Biochemist: The nanobody covers a stretch of β-strands and adjoining loops on a SnoaL-like domain-containing protein from Pseudomonadota.

The target is: MTASFDLIQRQLDAYNAQDINAFLACYADDAELATLNGGVNQKGLDAIRKRHEDLFAQFPQNRAKLVNRIDLGTTVIDHEAVERSPGGETFDVAAVYTLRDGKIARVDFARAGAV

The starting binder is: QVQLVESGGGLVQPGGSLRLSCAASGFTISSDDVILLGWFRQAPGQGLEAVAAIIVASDRAYYADSVKGRFTISRDNSKNTLYLQMNSLRAEDTAVYYCAALLRDPDDPTKLKFYWGQGTLVTVSS

Predicted structure:
Amino acid sequence: MTASFDLIQRQLDAYNAQDINAFLACYADDAELATLNGGVNQKGLDAIRKRHEDLFAQFPQNRAKLVNRIDLGTTVIDHEAVERSPGGETFDVAAVYTLRDGKIARVDFARAGAV
Amino acid sequence: QVQLVESGGGLVQPGGSLRLSCAASGFTISSDDVILLGWFRQAPGQGLEAVAAIIVASDRAYYADSVKGRFTISRDNSKNTLYLQMNSLRAEDTAVYYCAALLRDPDDPTKLKFYWGQGTLVTVSS
Repeated sequence: MTASFDLIQRQLDAYNAQDINAFLACYADDAELATLNGGVNQKGLDAIRKRHEDLFAQFPQNRAKLVNRIDLGTTVIDHEAVERSPGGETFDVAAVYTLRDGKIARVDFARAGAV
Repeated sequence: QVQLVESGGGLVQPGGSLRLSCAASGFTISSDDVILLGWFRQAPGQGLEAVAAIIVASDRAYYADSVKGRFTISRDNSKNTLYLQMNSLRAEDTAVYYCAALLRDPDDPTKLKFYWGQGTLVTVSS
């Protein structure tokens, strides 16, 4: 397993376990979450924590299933199928991870429409 | 029907160059529905390896470390075609090269779908 594969898999597993501390440990202190070709939505660990605490409180059964991973080393691109709750909102996401110094420095999301 | 057809593979000596083409049909490669266009390869007895990708919305290119500085991904939207320029080829670049696209599923707007070409063989040998 490459270091990039292990890192992105670890953050996805933490996300699905809703283990906020394990999730944030995968991120650089100055990491950004953004809409692909749009604005930065969260910058820094405090903003990323708040976003995910709110998400997990609203959707305690939220899950992202990995459909395919494109591992280019310092860039990893995941195709994920997201289900917010059983029988609830579902949609696919492409997540473009930019890595720096063994941490996630930036994620750019492109989301398909929700049901 | 979405299709991707690769061409331009062949036999080349170490240090040589090849340009692969991937003709797309059934969708427009510049469409807002397309997330990613990419090249993958599979060497004999090995797993599939990502080589290069363009994120269509940003037009940014990304490369595997093993090919950075030697390979260039590009596209010509007027020809609906993706390219991989491969320079300074090495024996370890020998593989079947696949073109791929990730786009919004025409049958389900909440889904994305990968489409794959059938591959073109590149052999780098003295």

Structural biologist: All structures and outcomes here are computed predictions, untested by experiment. Numbering runs sequentially along each chain, without an antibody scheme.

Biochemist: The first candidate is D33N, at a CDR1 aspartate with no stable target contact. What happens?

Structural biologist: Predicted binding is improved, making this the incumbent, the design to beat. Asn33 has no stable contact either, so the contacts leave the gain unexplained.

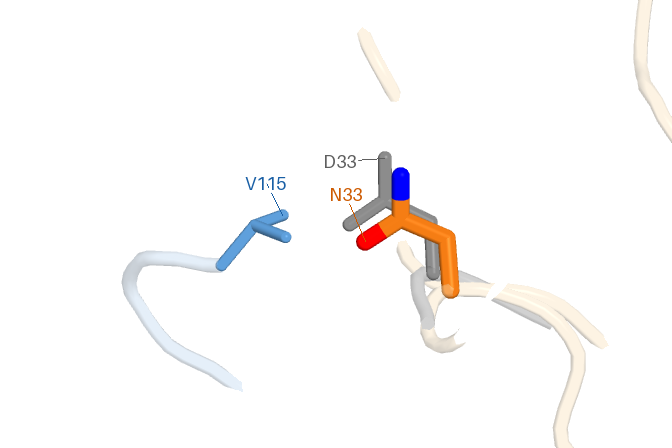
D33N with target Val115, showing the old side chain in gray, the new in orange and the target in blue. Throughout, dashed lines are the polar contacts of just the one model drawn; the text follows the consensus of the predictions, so the two can differ.

Biochemist: What about I55L, where the CDR2 isoleucine rests against target Leu36?

Structural biologist: Predicted binding is essentially unchanged, and the incumbent stays. Leu55 meets target Val96 instead, apparently an even exchange of hydrophobic contacts.

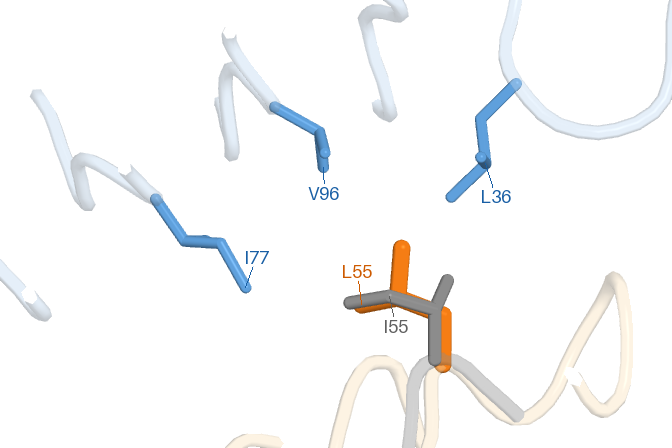
I55L with target Leu36, Ile77 and Val96.

Biochemist: And N33P+L112I? Asn33 lacks a partner, while CDR3's Leu112 nestles among target His79, Asp92, Val93, Ala94 and Ala112.

Structural biologist: The modelled interface deteriorates sharply. Pro33 stays unengaged, and Ile112 loses both alanines. Branching nearer the backbone may fit poorly there, though the proline could also contribute.

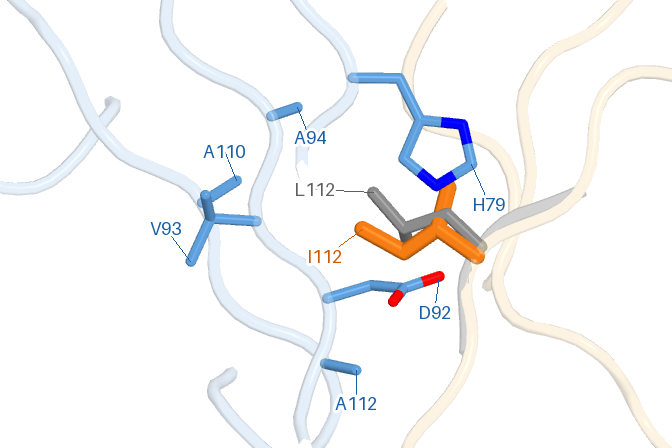
L112I with target His79, Asp92, Val93, Ala94 and Ala112.

Biochemist: How does I55L+T110V+K111R fare? Ile55 touches target Leu36. In CDR3, Thr110 pairs backbones with target Asp92, and Lys111 forms a salt bridge to it.

Structural biologist: Predicted affinity is higher, and all three substitutions carry forward. The Asp92 links persist, Leu55 shifts to target Val96, Val110 adds nonpolar contact with target Phe91, and Arg111 hydrogen-bonds to target Thr90. Since I55L alone is neutral, the CDR3 pair probably matters, though neither member is isolated.

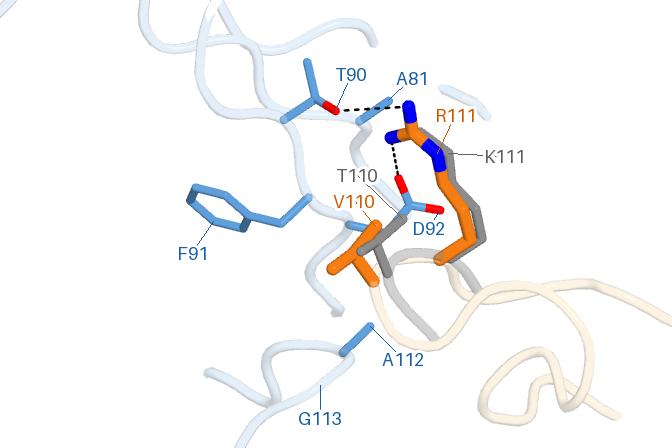
T110V+K111R with target Thr90, Phe91 and Asp92.

Biochemist: Next is R104I+L112Q. Arg104 grazes target Arg111 through Ala114, and Leu112 occupies the patch around target Ala94.

Structural biologist: Predicted binding is reduced. Ile104 only brushes target Gly113, while Gln112 hydrogen-bonds to the backbone of target Ala110 but loses Ala94. That bond may not repay the cost of burying an amide, although either substitution could be responsible.

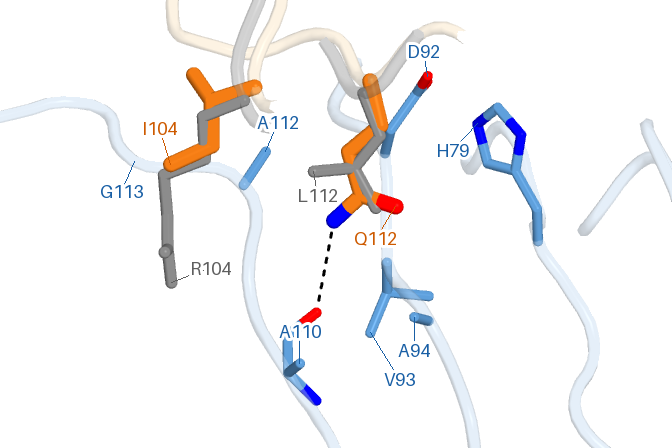
R104I+L112Q with target Ala94, Ala110 and Gly113.

Biochemist: What of L36W+V110E+F114L? Binder Leu36 lies against target Ile70 and Ile77, Val110 against target Phe91, and Phe114 against target Asn68 and Ile70.

Structural biologist: The calculation disfavors it. Trp36 loses Ile77, Glu110 loses Phe91, and Leu114 loses Ile70, suggesting poorer hydrophobic packing in several places.

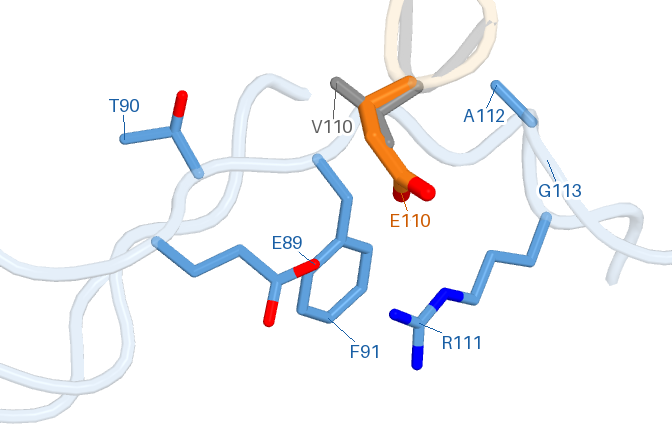
V110E with target Glu89, Thr90 and Phe91.

Biochemist: And L102A+V110T+F114N? Leu102 touches target His79, while Val110 and Phe114 cover target Phe91, Asn68 and Ile70.

Structural biologist: Predicted affinity is much lower. Those side-chain contacts disappear, and binder Leu112 loses target Val93 and Ala94. Asn114 hydrogen-bonds to His79, which seems too little to replace the nonpolar surface removed.

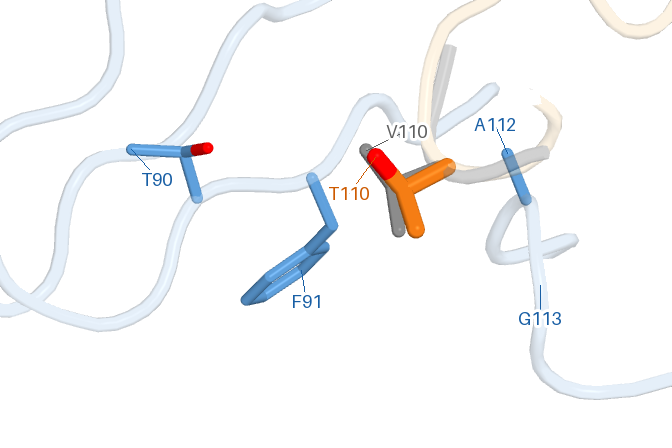
V110T with target Thr90 and Phe91.

Biochemist: What does L36H do to the binder's contact with target Ile70 and Ile77?

Structural biologist: Predicted binding is greatly reduced. His36 keeps only Ile70, and binder Val110 loses target Phe91. A flat, polar ring probably suits these isoleucines less well than leucine does.

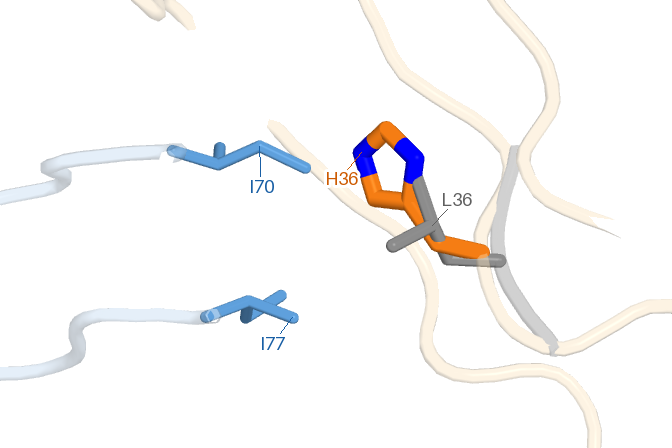
L36H with target Ile70 and Ile77.

Biochemist: Consider Y62N+L102G. CDR2's Tyr62 leans on target Thr75, and Leu102 on target His79.

Structural biologist: This candidate is strongly disfavored by the calculation and cannot be placed reliably, so its contacts are unknown. Removing two substantial side chains plausibly leaves too little packing surface.

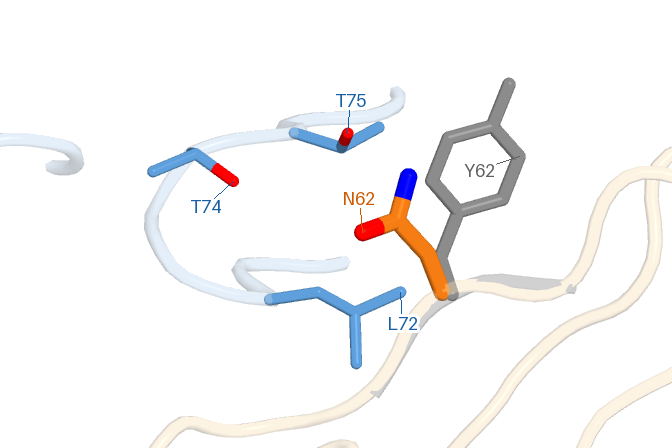
Y62N, overlaid on the incumbent's pose, with target Leu72, Thr74 and Thr75.

Biochemist: How about V110M+L112I? Val110 touches target Phe91, and Leu112 the patch including target Ala94.

Structural biologist: There is a large fall in predicted affinity. Met110 keeps Phe91, but Ile112 again misses Ala94, although binder Ile35 now reaches it. Both candidates containing L112I fare badly, hinting that leucine's shape matters, without isolating it.

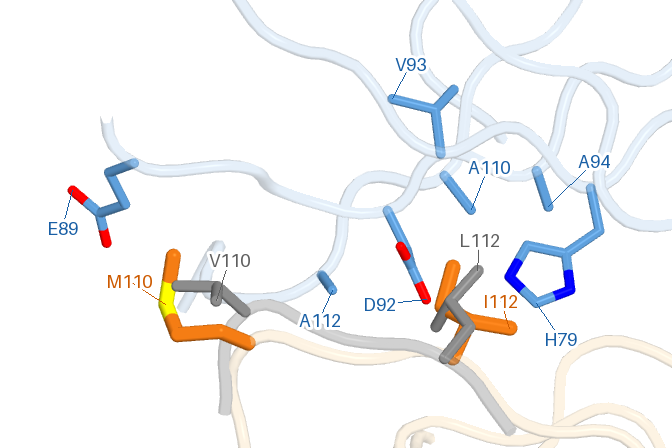
V110M+L112I with target His79, Asp92 and Ala94.

Biochemist: And S58Y+V110Y+R111Y? Ser58 skims target Asn37, Val110 meets target Phe91, and binder Arg111 engages target Thr90 and Asp92.

Structural biologist: The modelled interface deteriorates markedly. Tyr58 contacts target Leu36, Asn37 and Asp108, but Tyr110 trades Phe91 for target Gly113, and Tyr111 cannot form the salt bridge. The CDR3 losses may outweigh the added contacts.

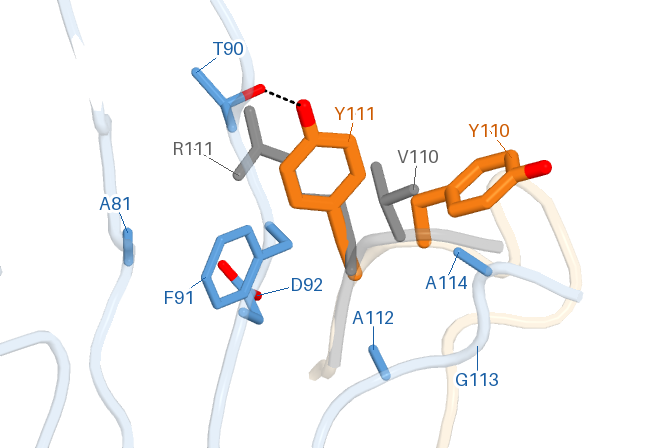
V110Y+R111Y with target Phe91, Asp92 and Gly113.

Biochemist: What happens with L102N alone, at the leucine against target His79?

Structural biologist: Predicted binding drops steeply. Asn102 scarcely reaches His79, binder Val110 loses target Phe91, and binder Leu112 loses target Val93 and Ala94. Leucine's nonpolar bulk therefore seems to help seat the rest of CDR3.

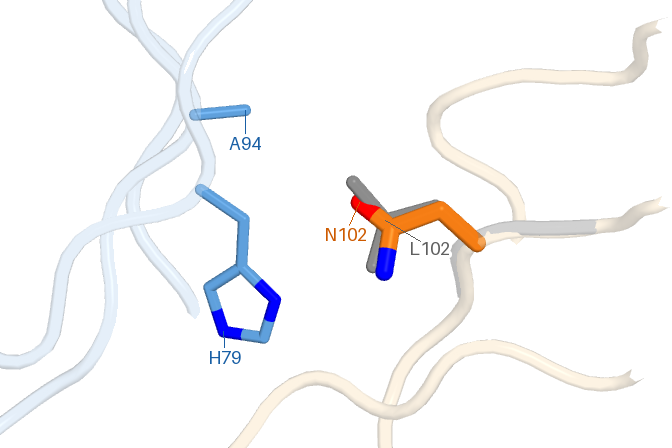
L102N with target His79 and Ala94.

Biochemist: Take L36W+Y62S+R111L. The old residues contact target Ile70 and Ile77, target Thr75, and target Thr90 and Asp92, respectively.

Structural biologist: The calculation heavily disfavors it. Trp36 retains both isoleucines this time, and Ser62 touches target Leu72 and hydrogen-bonds to Thr75. Leu111 loses the salt bridge and the Thr90 hydrogen bond, a plausible cost that cannot be separated from the other substitutions.

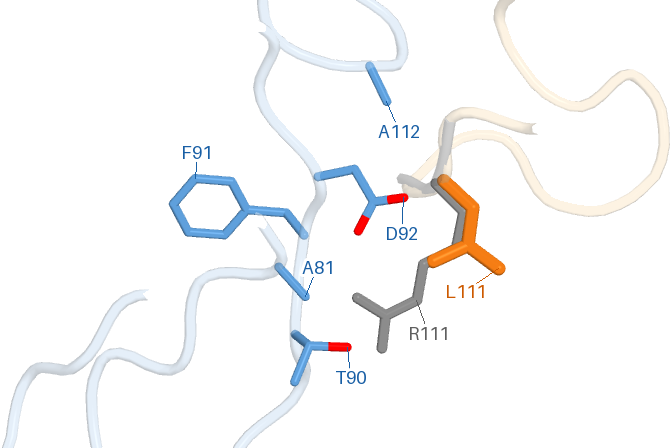
R111L with target Thr90 and Asp92.

Biochemist: What about S58T+L103R? Ser58 lightly touches target Asn37, and CDR3's Leu103 has no lasting target contact.

Structural biologist: The modelled interface improves, and this becomes the incumbent. Thr58 settles against Asn37, perhaps helped by its extra methyl group. Arg103 finds no stable partner, but an indirect contribution remains possible.

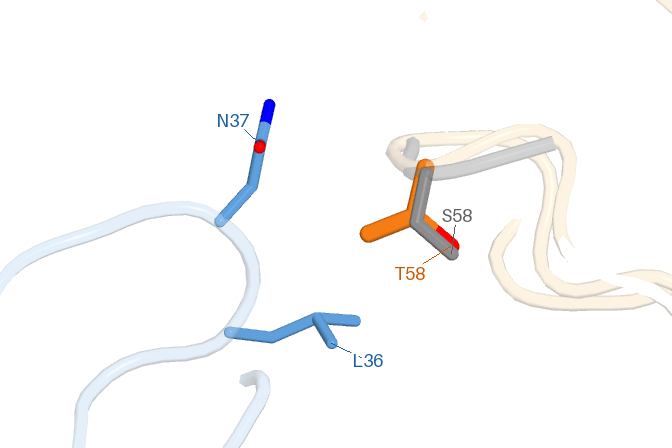
S58T with target Leu36 and Asn37.

Biochemist: And L102I+R111N+F114Y? Leu102 meets target His79, binder Arg111 pairs with target Asp92, and Phe114 now spans target Asn68, Ile70 and His79.

Structural biologist: Predicted affinity is far lower, with no trustworthy arrangement from which to read contacts. Altered branching, lost charge and an added hydroxyl could each contribute.

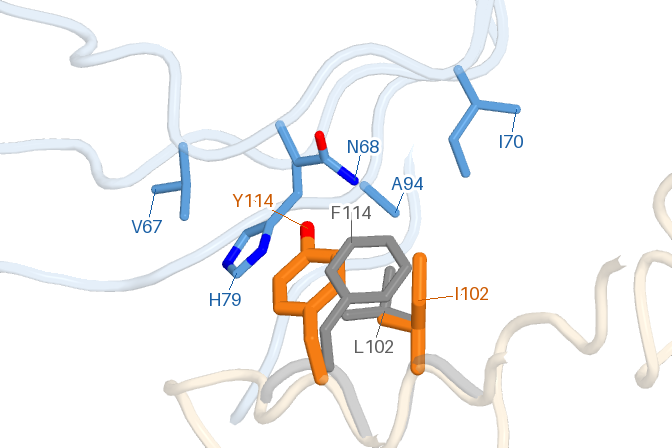
L102I+F114Y, overlaid on the incumbent's pose, with target Asn68, Ile70 and His79.

Biochemist: How does T28S do, at a CDR1 threonine without a regular target partner?

Structural biologist: Predicted binding is about the same, so the incumbent stands. Binder Ala57 gains contact with target Asn37, but Ser28 remains unengaged, which probably explains the tolerance.

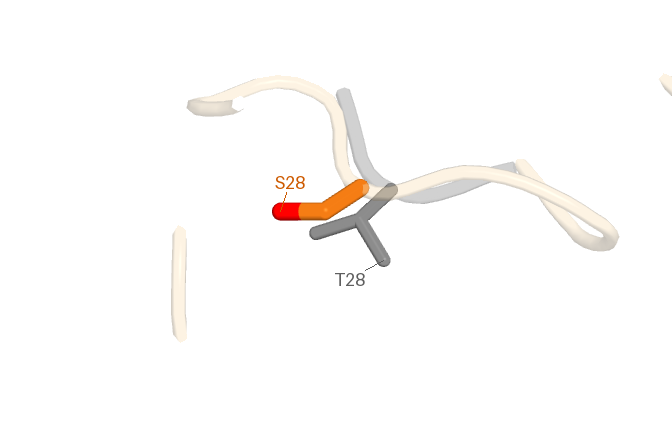
T28S, with no target residue near enough to draw.

Biochemist: What of L36F+L102K+F114H? Together, the old residues cover target Asn68, Ile70, Ile77 and His79.

Structural biologist: Predicted binding is severely reduced, and the binder's placement is uncertain. Charge and polarity in this largely hydrophobic cluster are likely costs, though individual effects are unresolved.

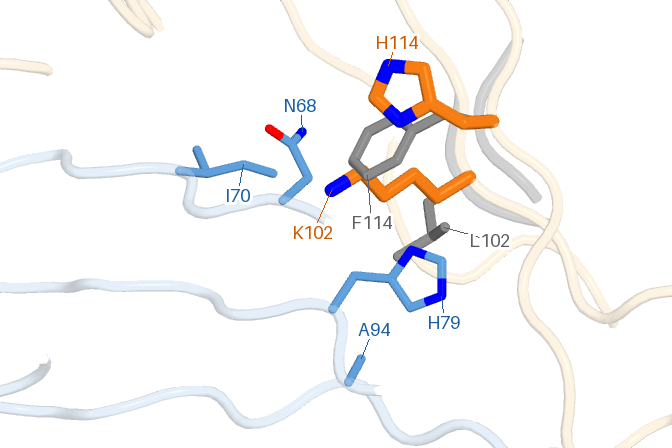
L102K+F114H, overlaid on the incumbent's pose, with target Asn68, Ile70 and His79.

Biochemist: Which design comes out best overall?

Structural biologist: The one carrying D33N+I55L+S58T+L103R+T110V+K111R, with a confidently modelled interface and predicted binding greatly improved over the start.

Its sequence is: QVQLVESGGGLVQPGGSLRLSCAASGFTISSDNVILLGWFRQAPGQGLEAVAAILVATDRAYYADSVKGRFTISRDNSKNTLYLQMNSLRAEDTAVYYCAALRRDPDDPVRLKFYWGQGTLVTVSS

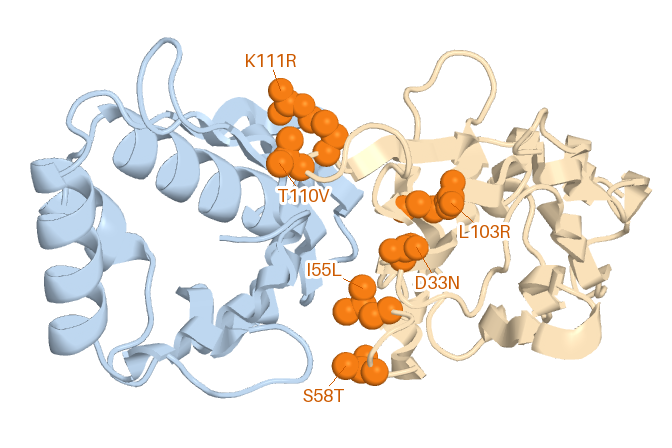
The whole final complex, with the target pale blue, the binder pale orange and the substituted side chains as orange spheres.

Biochemist: So what does this target want from a binder?

Structural biologist: The predictions favor closely fitting hydrophobic side chains on its strands: binder Leu36 on target Ile70 and Ile77, Leu102 on target His79, Leu112 beside target Val93 and Ala94, and Phe114 over target Asn68 and Ile70. The evidence is clearest for the first two, where single polar substitutions are very costly.

Around that core, they favor backbone pairing with target Asp92, a compact nonpolar residue at binder position 110 against target Phe91, and a positive charge at 111 for Asp92. Binder Thr58 against target Asn37 also belongs to a favored combination. These preferences rest on grouped substitutions and are less certain.

The predictions argue against shrinking the core residues, making them polar, replacing their leucines with isoleucine or aromatic rings, or giving up the salt bridge. New hydrogen bonds do not rescue the candidates that sacrifice this packing.